A glutamate on the face of a helix sits in the middle of this binding site, with a short stretch of strand nearby. The target is a heavy-metal cation transporting ATPase from Bacillaceae, possibly a single domain of it, and the binder is a nanobody. All structures and binding changes described here come from a model's predictions, and none has been observed experimentally.

Target sequence: MKEMTIFIKEATSEQPVQTLETILMKMDGIERALVDIEDGEVKITYNENQLSQEQIFLRIKQSGMHPSDGGQ

Starting nanobody: QVQLVESGGGLVQPGGSLRLSCAASGIDFIIEAMGWYRQAPGKQRELVARSSSSGIIEYADSVKGRFTISRDNDKSTVYLQMNSLKPEDTAVYYCNIEWRLPGLGVLRRSWGQGTQVTVSS

A model of the two together, with the target as the first chain:
Amino acid sequence: MKEMTIFIKEATSEQPVQTLETILMKMDGIERALVDIEDGEVKITYNENQLSQEQIFLRIKQSGMHPSDGGQ
Amino acid sequence: QVQLVESGGGLVQPGGSLRLSCAASGIDFIIEAMGWYRQAPGKQRELVARSSSSGIIEYADSVKGRFTISRDNDKSTVYLQMNSLKPEDTAVYYCNIEWRLPGLGVLRRSWGQGTQVTVSS
């Protein structure tokens, strides 16, 4: 299991968070996610043998959200 | 969807006590954890105490034996009893909850506005 941190500017309001939840729950290999609705920080725990960080990032982008690399 | 109302902060002498409370309100939420973080000027926000719905309680080492977290699940309220307060405990204290919508597994973290605790001689 690995953890990634991304910032999603939309993930501070109800509808975008629900969209994100739907996307992540459909991806095999997502163990859990924690959304901080104060700043849109999303911590995702995933199985690196099933998913790459790049695949998760791309899927979120494809939904129309604007994920950014938090660098940390 | 979830609103947090904090109270109980203030100015106190070293060795004194304060009791913080934080009530969560809203529609259709399931609380997975409630807790308290603090942030002193120029420092990072740090965990003070956390109580999970599964019964796990965590304390920062610096507060063990002096602070006690408790919950009233019927009121969706968390308390922090702070005894034997020291100047080093001076900070803004933030209520924190981790919660989810029914039927969904992604957790959401929400914060209170913060309440100032000042311990000075």

Numbering is sequential along each chain, not by an antibody scheme. The glutamate is E21, and the target residues discussed all lie between positions 14 and 43.

The nanobody binds mainly through CDR3, where every swap falls. Its L101, L104 and V106 rest on the target's helix at Q18 and E21, while R108 forms salt bridges with E14 and E21. The backbones of L107 and R109 hydrogen-bond along the strand, to A33, V35 and the adjoining I37. From the framework, R45 and W111 reach the target's E38 and D36. This nanobody is the initial working design, against which a step is compared until a better one replaces it.

The first step swaps G to Q at position 105 and V to I at position 106, and predicted affinity increases. Q105 lies against the target's M25, which glycine only grazed, and both new residues hydrogen-bond to E21 through their backbones. The loop probably sits more snugly on the helix, though neither swap can be credited alone. Both enter the working design.

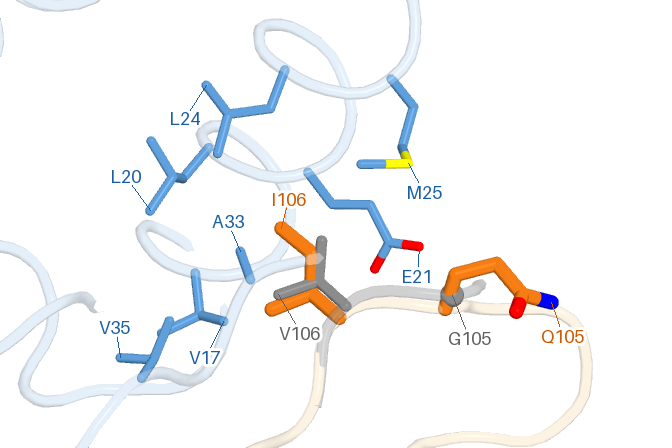
Positions 105 (G to Q) and 106 (V to I) near E21 and M25, with old side chains gray, new ones orange and target residues blue. Throughout, dashed lines are the polar contacts of just the one model drawn; the text goes by what most predictions agree on, which may be fewer bonds.

With R to V at position 109, the design ranks lower. Arginine lay across the target's L34 and D36 while its backbone bonded to V35 and I37. The valine variant cannot be placed reliably, so the cause is uncertain, but a short side chain may cover too little of the strand.

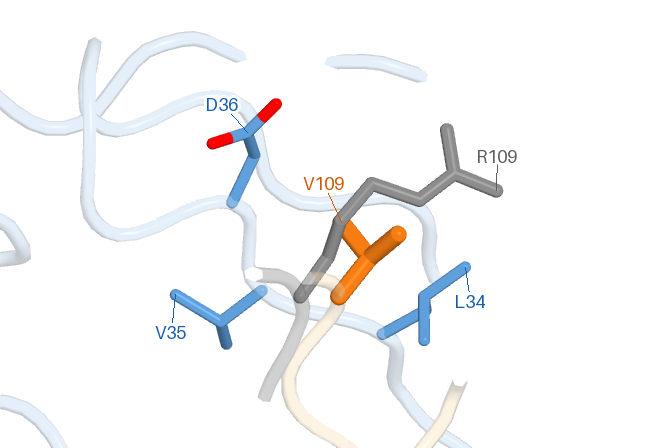
R to V at position 109, beside the target's L34, V35 and D36.

Combining L to M at position 107 with R to F at position 109 is expected to reduce affinity sharply. Both original residues tied the loop to the target's strand. The model finds no dependable arrangement for the variant, and the loss cannot be divided between the swaps.

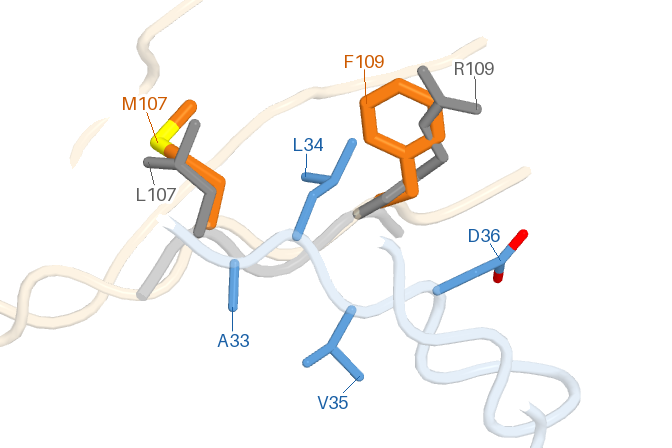
L to M at position 107 and R to F at position 109, along target residues A33 to D36.

Next come W to M at position 99 and L to Q at position 101, which leave the design behind in the prediction. Methionine loses tryptophan's faint contact with E14 and I37, and glutamine only skims E14 and Q18, where leucine packed. The backbone bonds from Q105 and I106 to E21 also disappear, suggesting that the loop shifts on the helix.

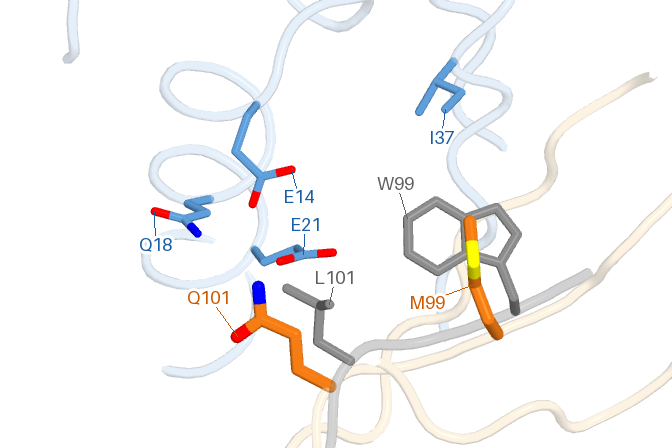
W to M at position 99 and L to Q at position 101, with the target's E14, Q18, E21 and I37.

Predicted affinity decreases steeply with I to K at position 106 and R to Y at position 108. The pair removes an isoleucine nestled against E21 and A33 along with the arginine's salt bridges, and no credible complex emerges to show which matters more.

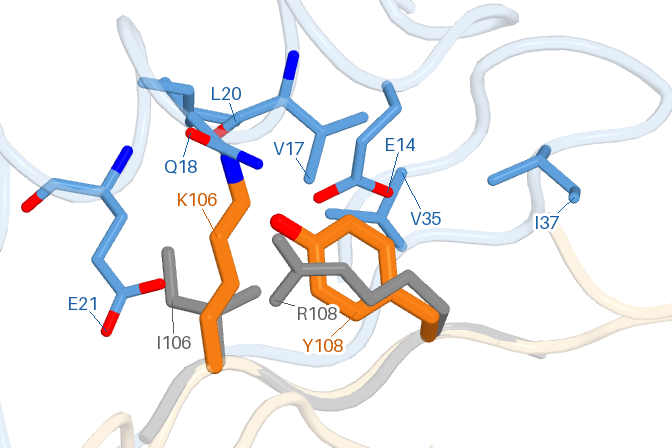
I to K at position 106 and R to Y at position 108, overlaid on the earlier design's pose near E14 and E21.

Taken alone, R to Y at position 108 leaves predicted affinity about the same, and is not kept. Tyrosine gives up the salt bridges and leans on the target's P16, V35 and I37. Those charge pairs therefore seem dispensable, which points to the lysine at 106 as the likely problem in the previous step.

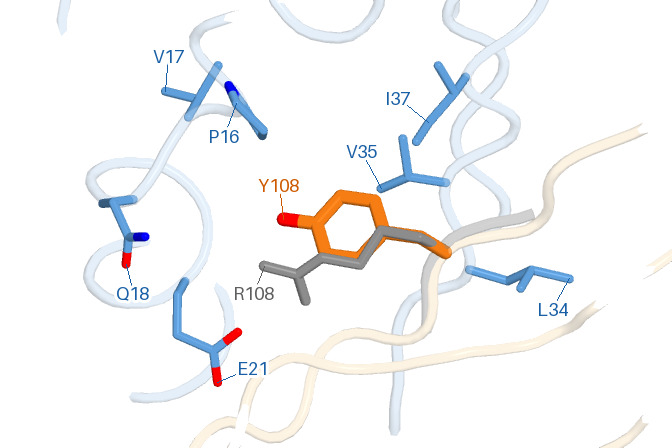
R to Y at position 108, among the target's P16, E21, V35 and I37.

A step pairing I to L at position 106 with L to P at position 107 ranks lower. Leucine keeps isoleucine's contacts, but proline, which has no backbone amide hydrogen, loses the bond to A33. Weaker pairing with the strand is a plausible cause, although neither swap is tested separately.

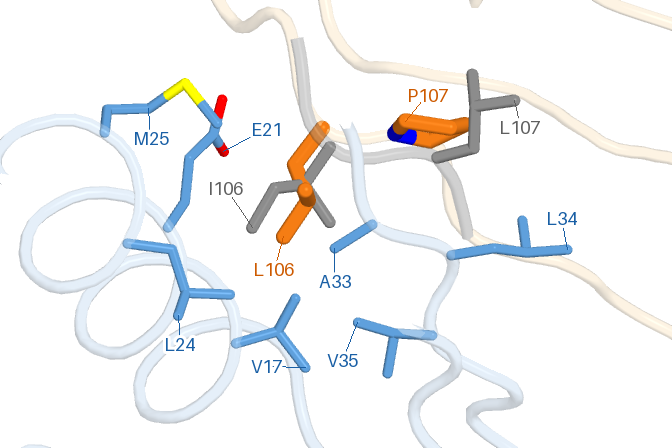
I to L at position 106 and L to P at position 107, near the target's E21, A33 and V35.

Swapping R to Q at position 109 is expected to reduce affinity. Glutamine retains L34 and the backbone bond to V35 but lets go of D36 and I37. Shorter and neutral, it may be a poorer partner for the acidic D36.

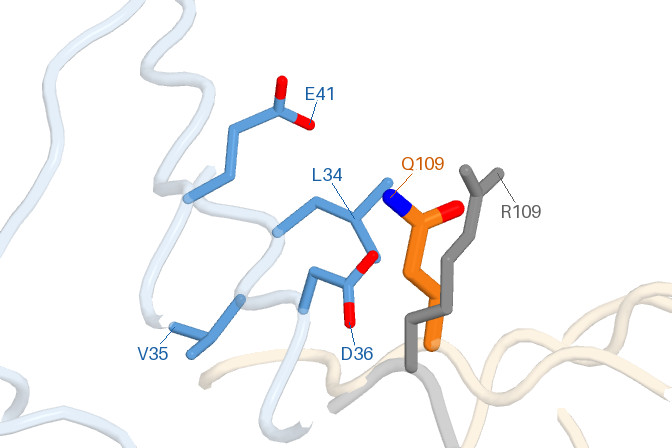
R to Q at position 109, with the target's L34, V35, D36 and E41.

L to F at position 107 also comes out behind in the prediction. The ring preserves leucine's backbone bonds and its contact with L34, and even reaches the target's R32, so the contacts do not account for the loss.

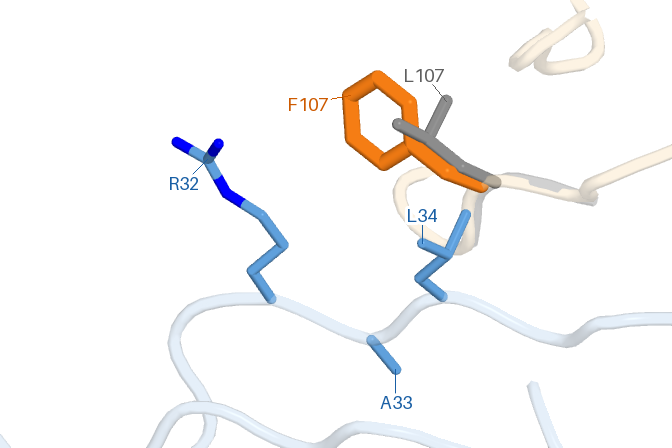
L to F at position 107, beside the target's R32, A33 and L34.

When L to F at position 104 accompanies R to V at position 108, the design ranks higher. Phenylalanine covers Q18 and E21 as leucine did, while valine abandons the salt bridges and touches only I37. The binder's I106 gains contact with M25. Closer nonpolar packing may explain the gain, but it belongs to the pair, and both are carried forward.

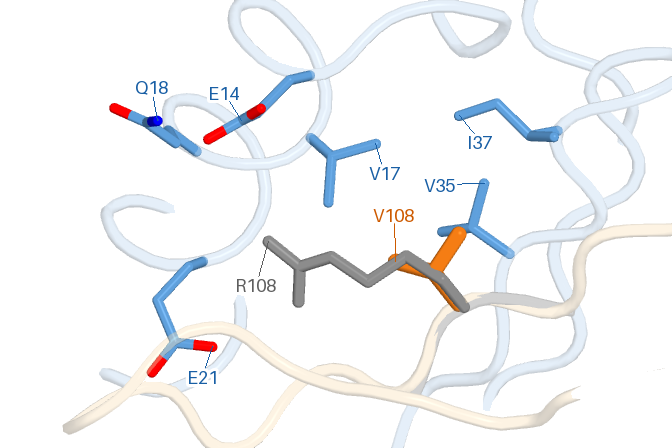
R to V at position 108, near the target's E14, E21 and I37.

R to K at position 109 makes little difference to the prediction, so arginine stays. Lysine reproduces the contacts with L34 and D36 and the backbone bonds to V35 and I37. Set beside valine and glutamine, this suggests that a long, positive side chain suits the position.

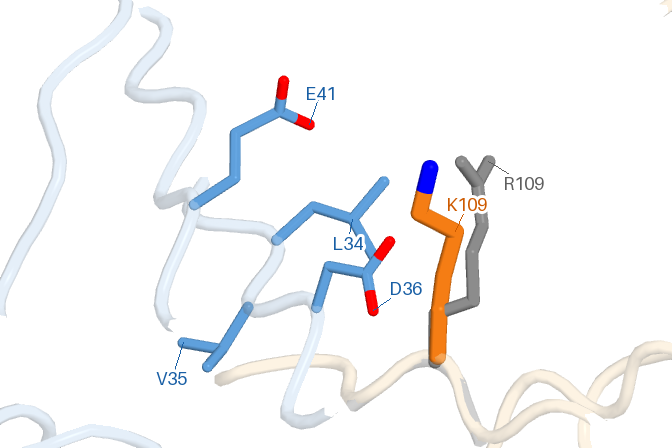
R to K at position 109, with the target's L34, V35, D36 and E41.

With I to G at position 106, the design falls far behind in the prediction and has no trustworthy placement. Isoleucine filled the space among the target's L20, E21, M25 and A33. Glycine presumably leaves this hollow between helix and strand empty and makes the loop more flexible.

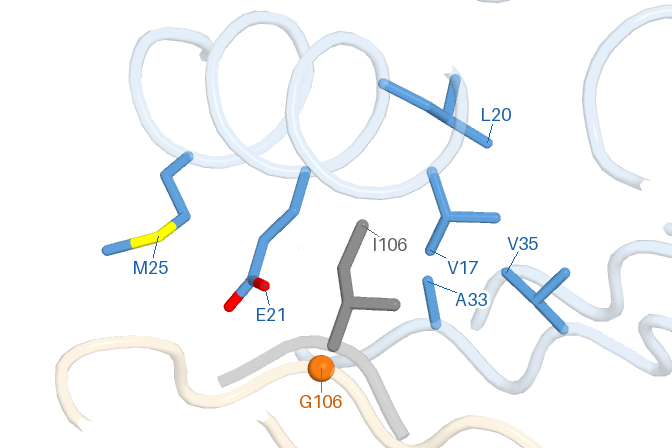
I to G at position 106, surrounded by the target's L20, E21, M25 and A33.

Predicted affinity decreases for L to Y at position 107. The backbone bonds survive, but the side chain no longer rests on L34, and the binder's I106 loses M25. Together with phenylalanine, this implies that aromatic rings fit poorly here.

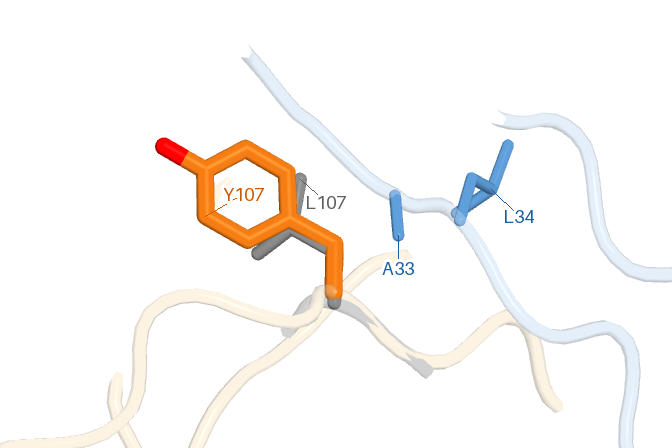
L to Y at position 107, next to the target's A33 and L34.

The swap of Q to S at position 105 ranks about level and is not adopted. Serine keeps both the backbone bond to E21 and the contact with M25, so glutamine's extra length appears unnecessary.

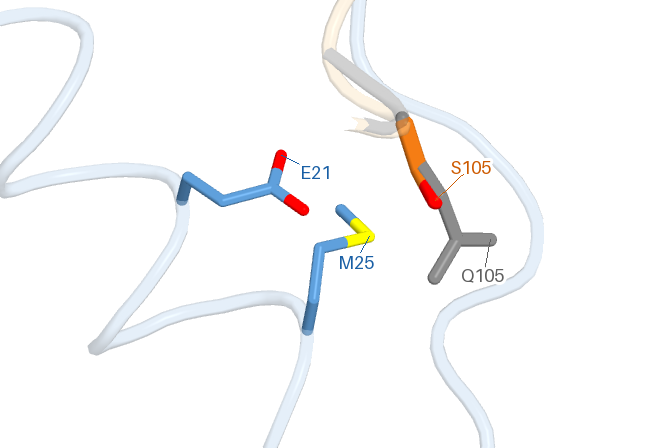
Q to S at position 105, by the target's E21 and M25.

W to Y at position 99 is expected to enhance affinity. Tryptophan has no stable contact in the working design, whereas tyrosine lies against E14 and hydrogen-bonds to it, as a hydroxyl readily does with a carboxylate. The binder's S110 also meets I37. Y99 joins the working design.

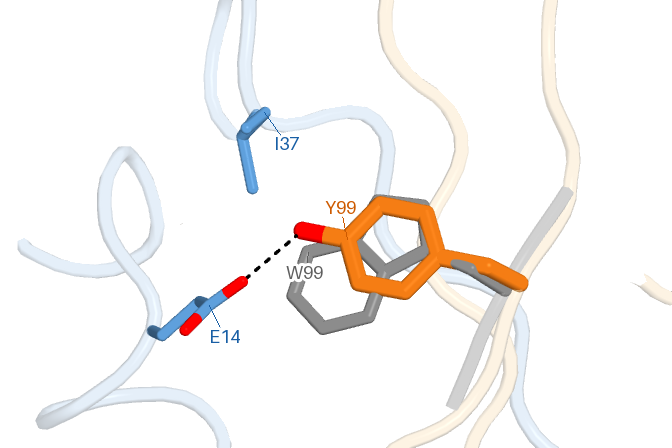
W to Y at position 99, with the target's E14 and I37.

Introducing L to D at position 107 and R to T at position 109 ranks the design far lower, with no reliable complex. Aspartate would put a charge where leucine met the nonpolar L34, and threonine lacks arginine's reach. Any relief from removing a positive charge near the target's K43 seems to be outweighed.

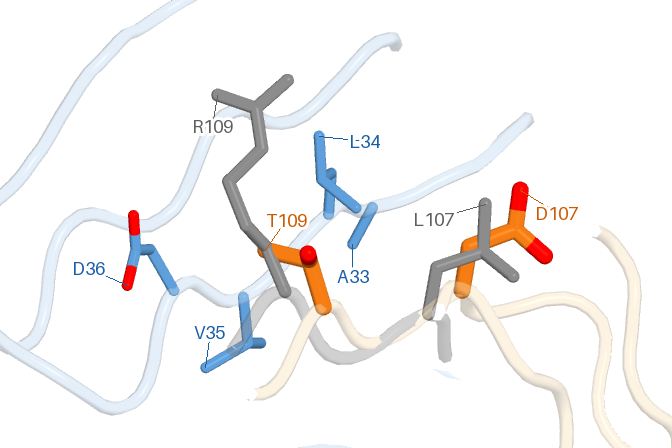
L to D at position 107 and R to T at position 109, along target residues A33 to D36.

For F to T at position 104, predicted affinity decreases. Threonine still touches E21 but loses Q18, suggesting that a larger hydrophobic group is needed to span these neighbouring turns of the helix.

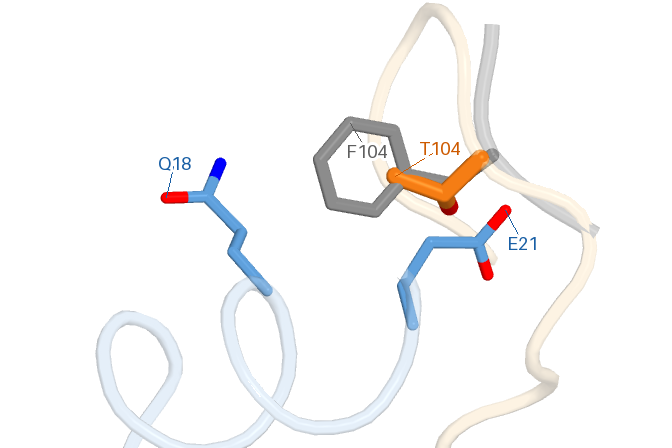
F to T at position 104, facing the target's Q18 and E21.

Y to T at position 99 with S to I at position 110 comes out far behind in the prediction. Tyrosine's hold on E14 and serine's contact with I37 both vanish, and neither replacement finds a lasting partner. New contacts from the binder's E98 to L34 and W111 to D36 apparently do not compensate.

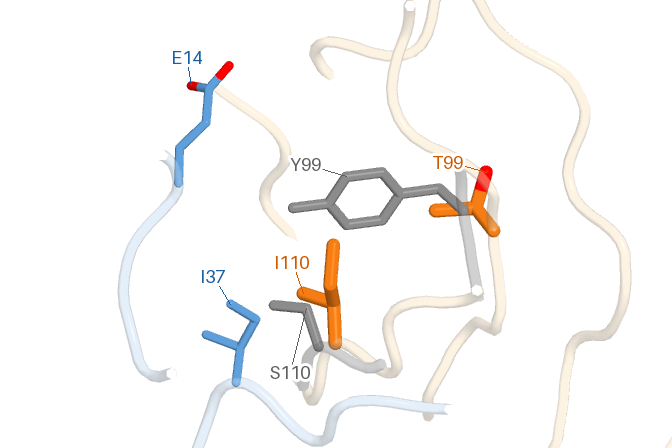
Y to T at position 99 and S to I at position 110, near the target's E14 and I37.

With L to I at position 107, predicted affinity increases, and the swap is kept. Backbone bonds to A33 and V35 and contact with L34 are unchanged, so they offer no explanation. Isoleucine's branching near the backbone favors extended conformations, which may steady the pairing with the strand.

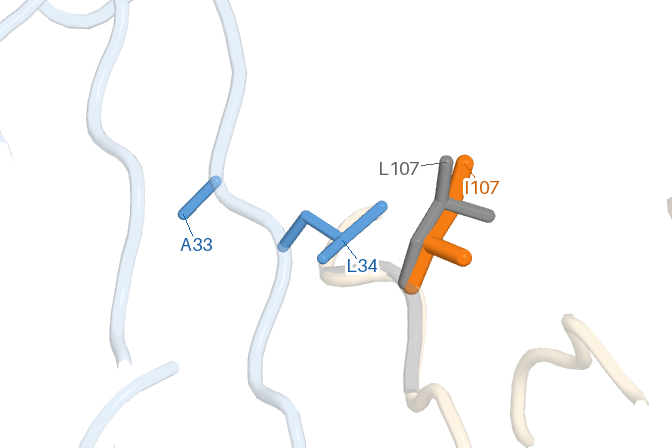
L to I at position 107, beside the target's A33 and L34.

This last working design is the best overall. It carries Y99, F104, Q105, I106, I107 and V108, ranks far higher than the starting nanobody, and has a confidently predicted interface.

Final nanobody: QVQLVESGGGLVQPGGSLRLSCAASGIDFIIEAMGWYRQAPGKQRELVARSSSSGIIEYADSVKGRFTISRDNDKSTVYLQMNSLKPEDTAVYYCNIEYRLPGFQIIVRSWGQGTQVTVSS

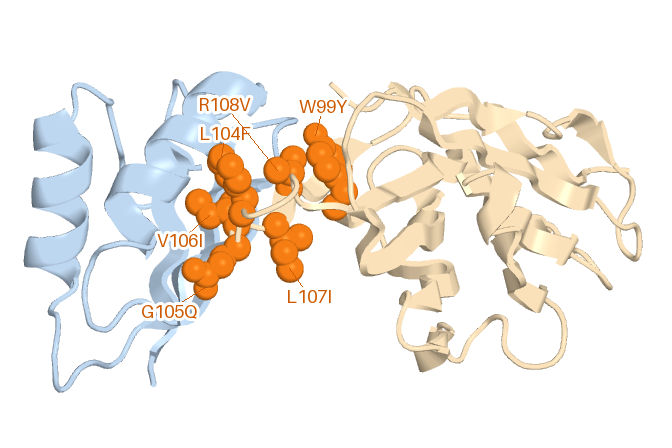
The whole final complex, with the target pale blue, the binder pale orange and side chains that differ from the start as orange spheres.

For this target, the predictions favor a CDR3 that pairs its backbone with the strand and covers the helix with hydrophobic side chains. Along the strand, isoleucine does best among the residues tried at binder position 107, and arginine or lysine suits 109. Against the helix, they favor isoleucine at 106, a large nonpolar residue at 104 and tyrosine at 99 to engage E14. Position 105 accepts glutamine or serine, and 108 needs no positive charge despite the nearby glutamates. L101, S110 and the framework's R45 and W111 complete the modelled interface, without having been tested singly. The predictions argue against glycine and probably lysine at 106, aromatic rings and probably proline at 107, threonine at 104, and shorter, neutral side chains at 109.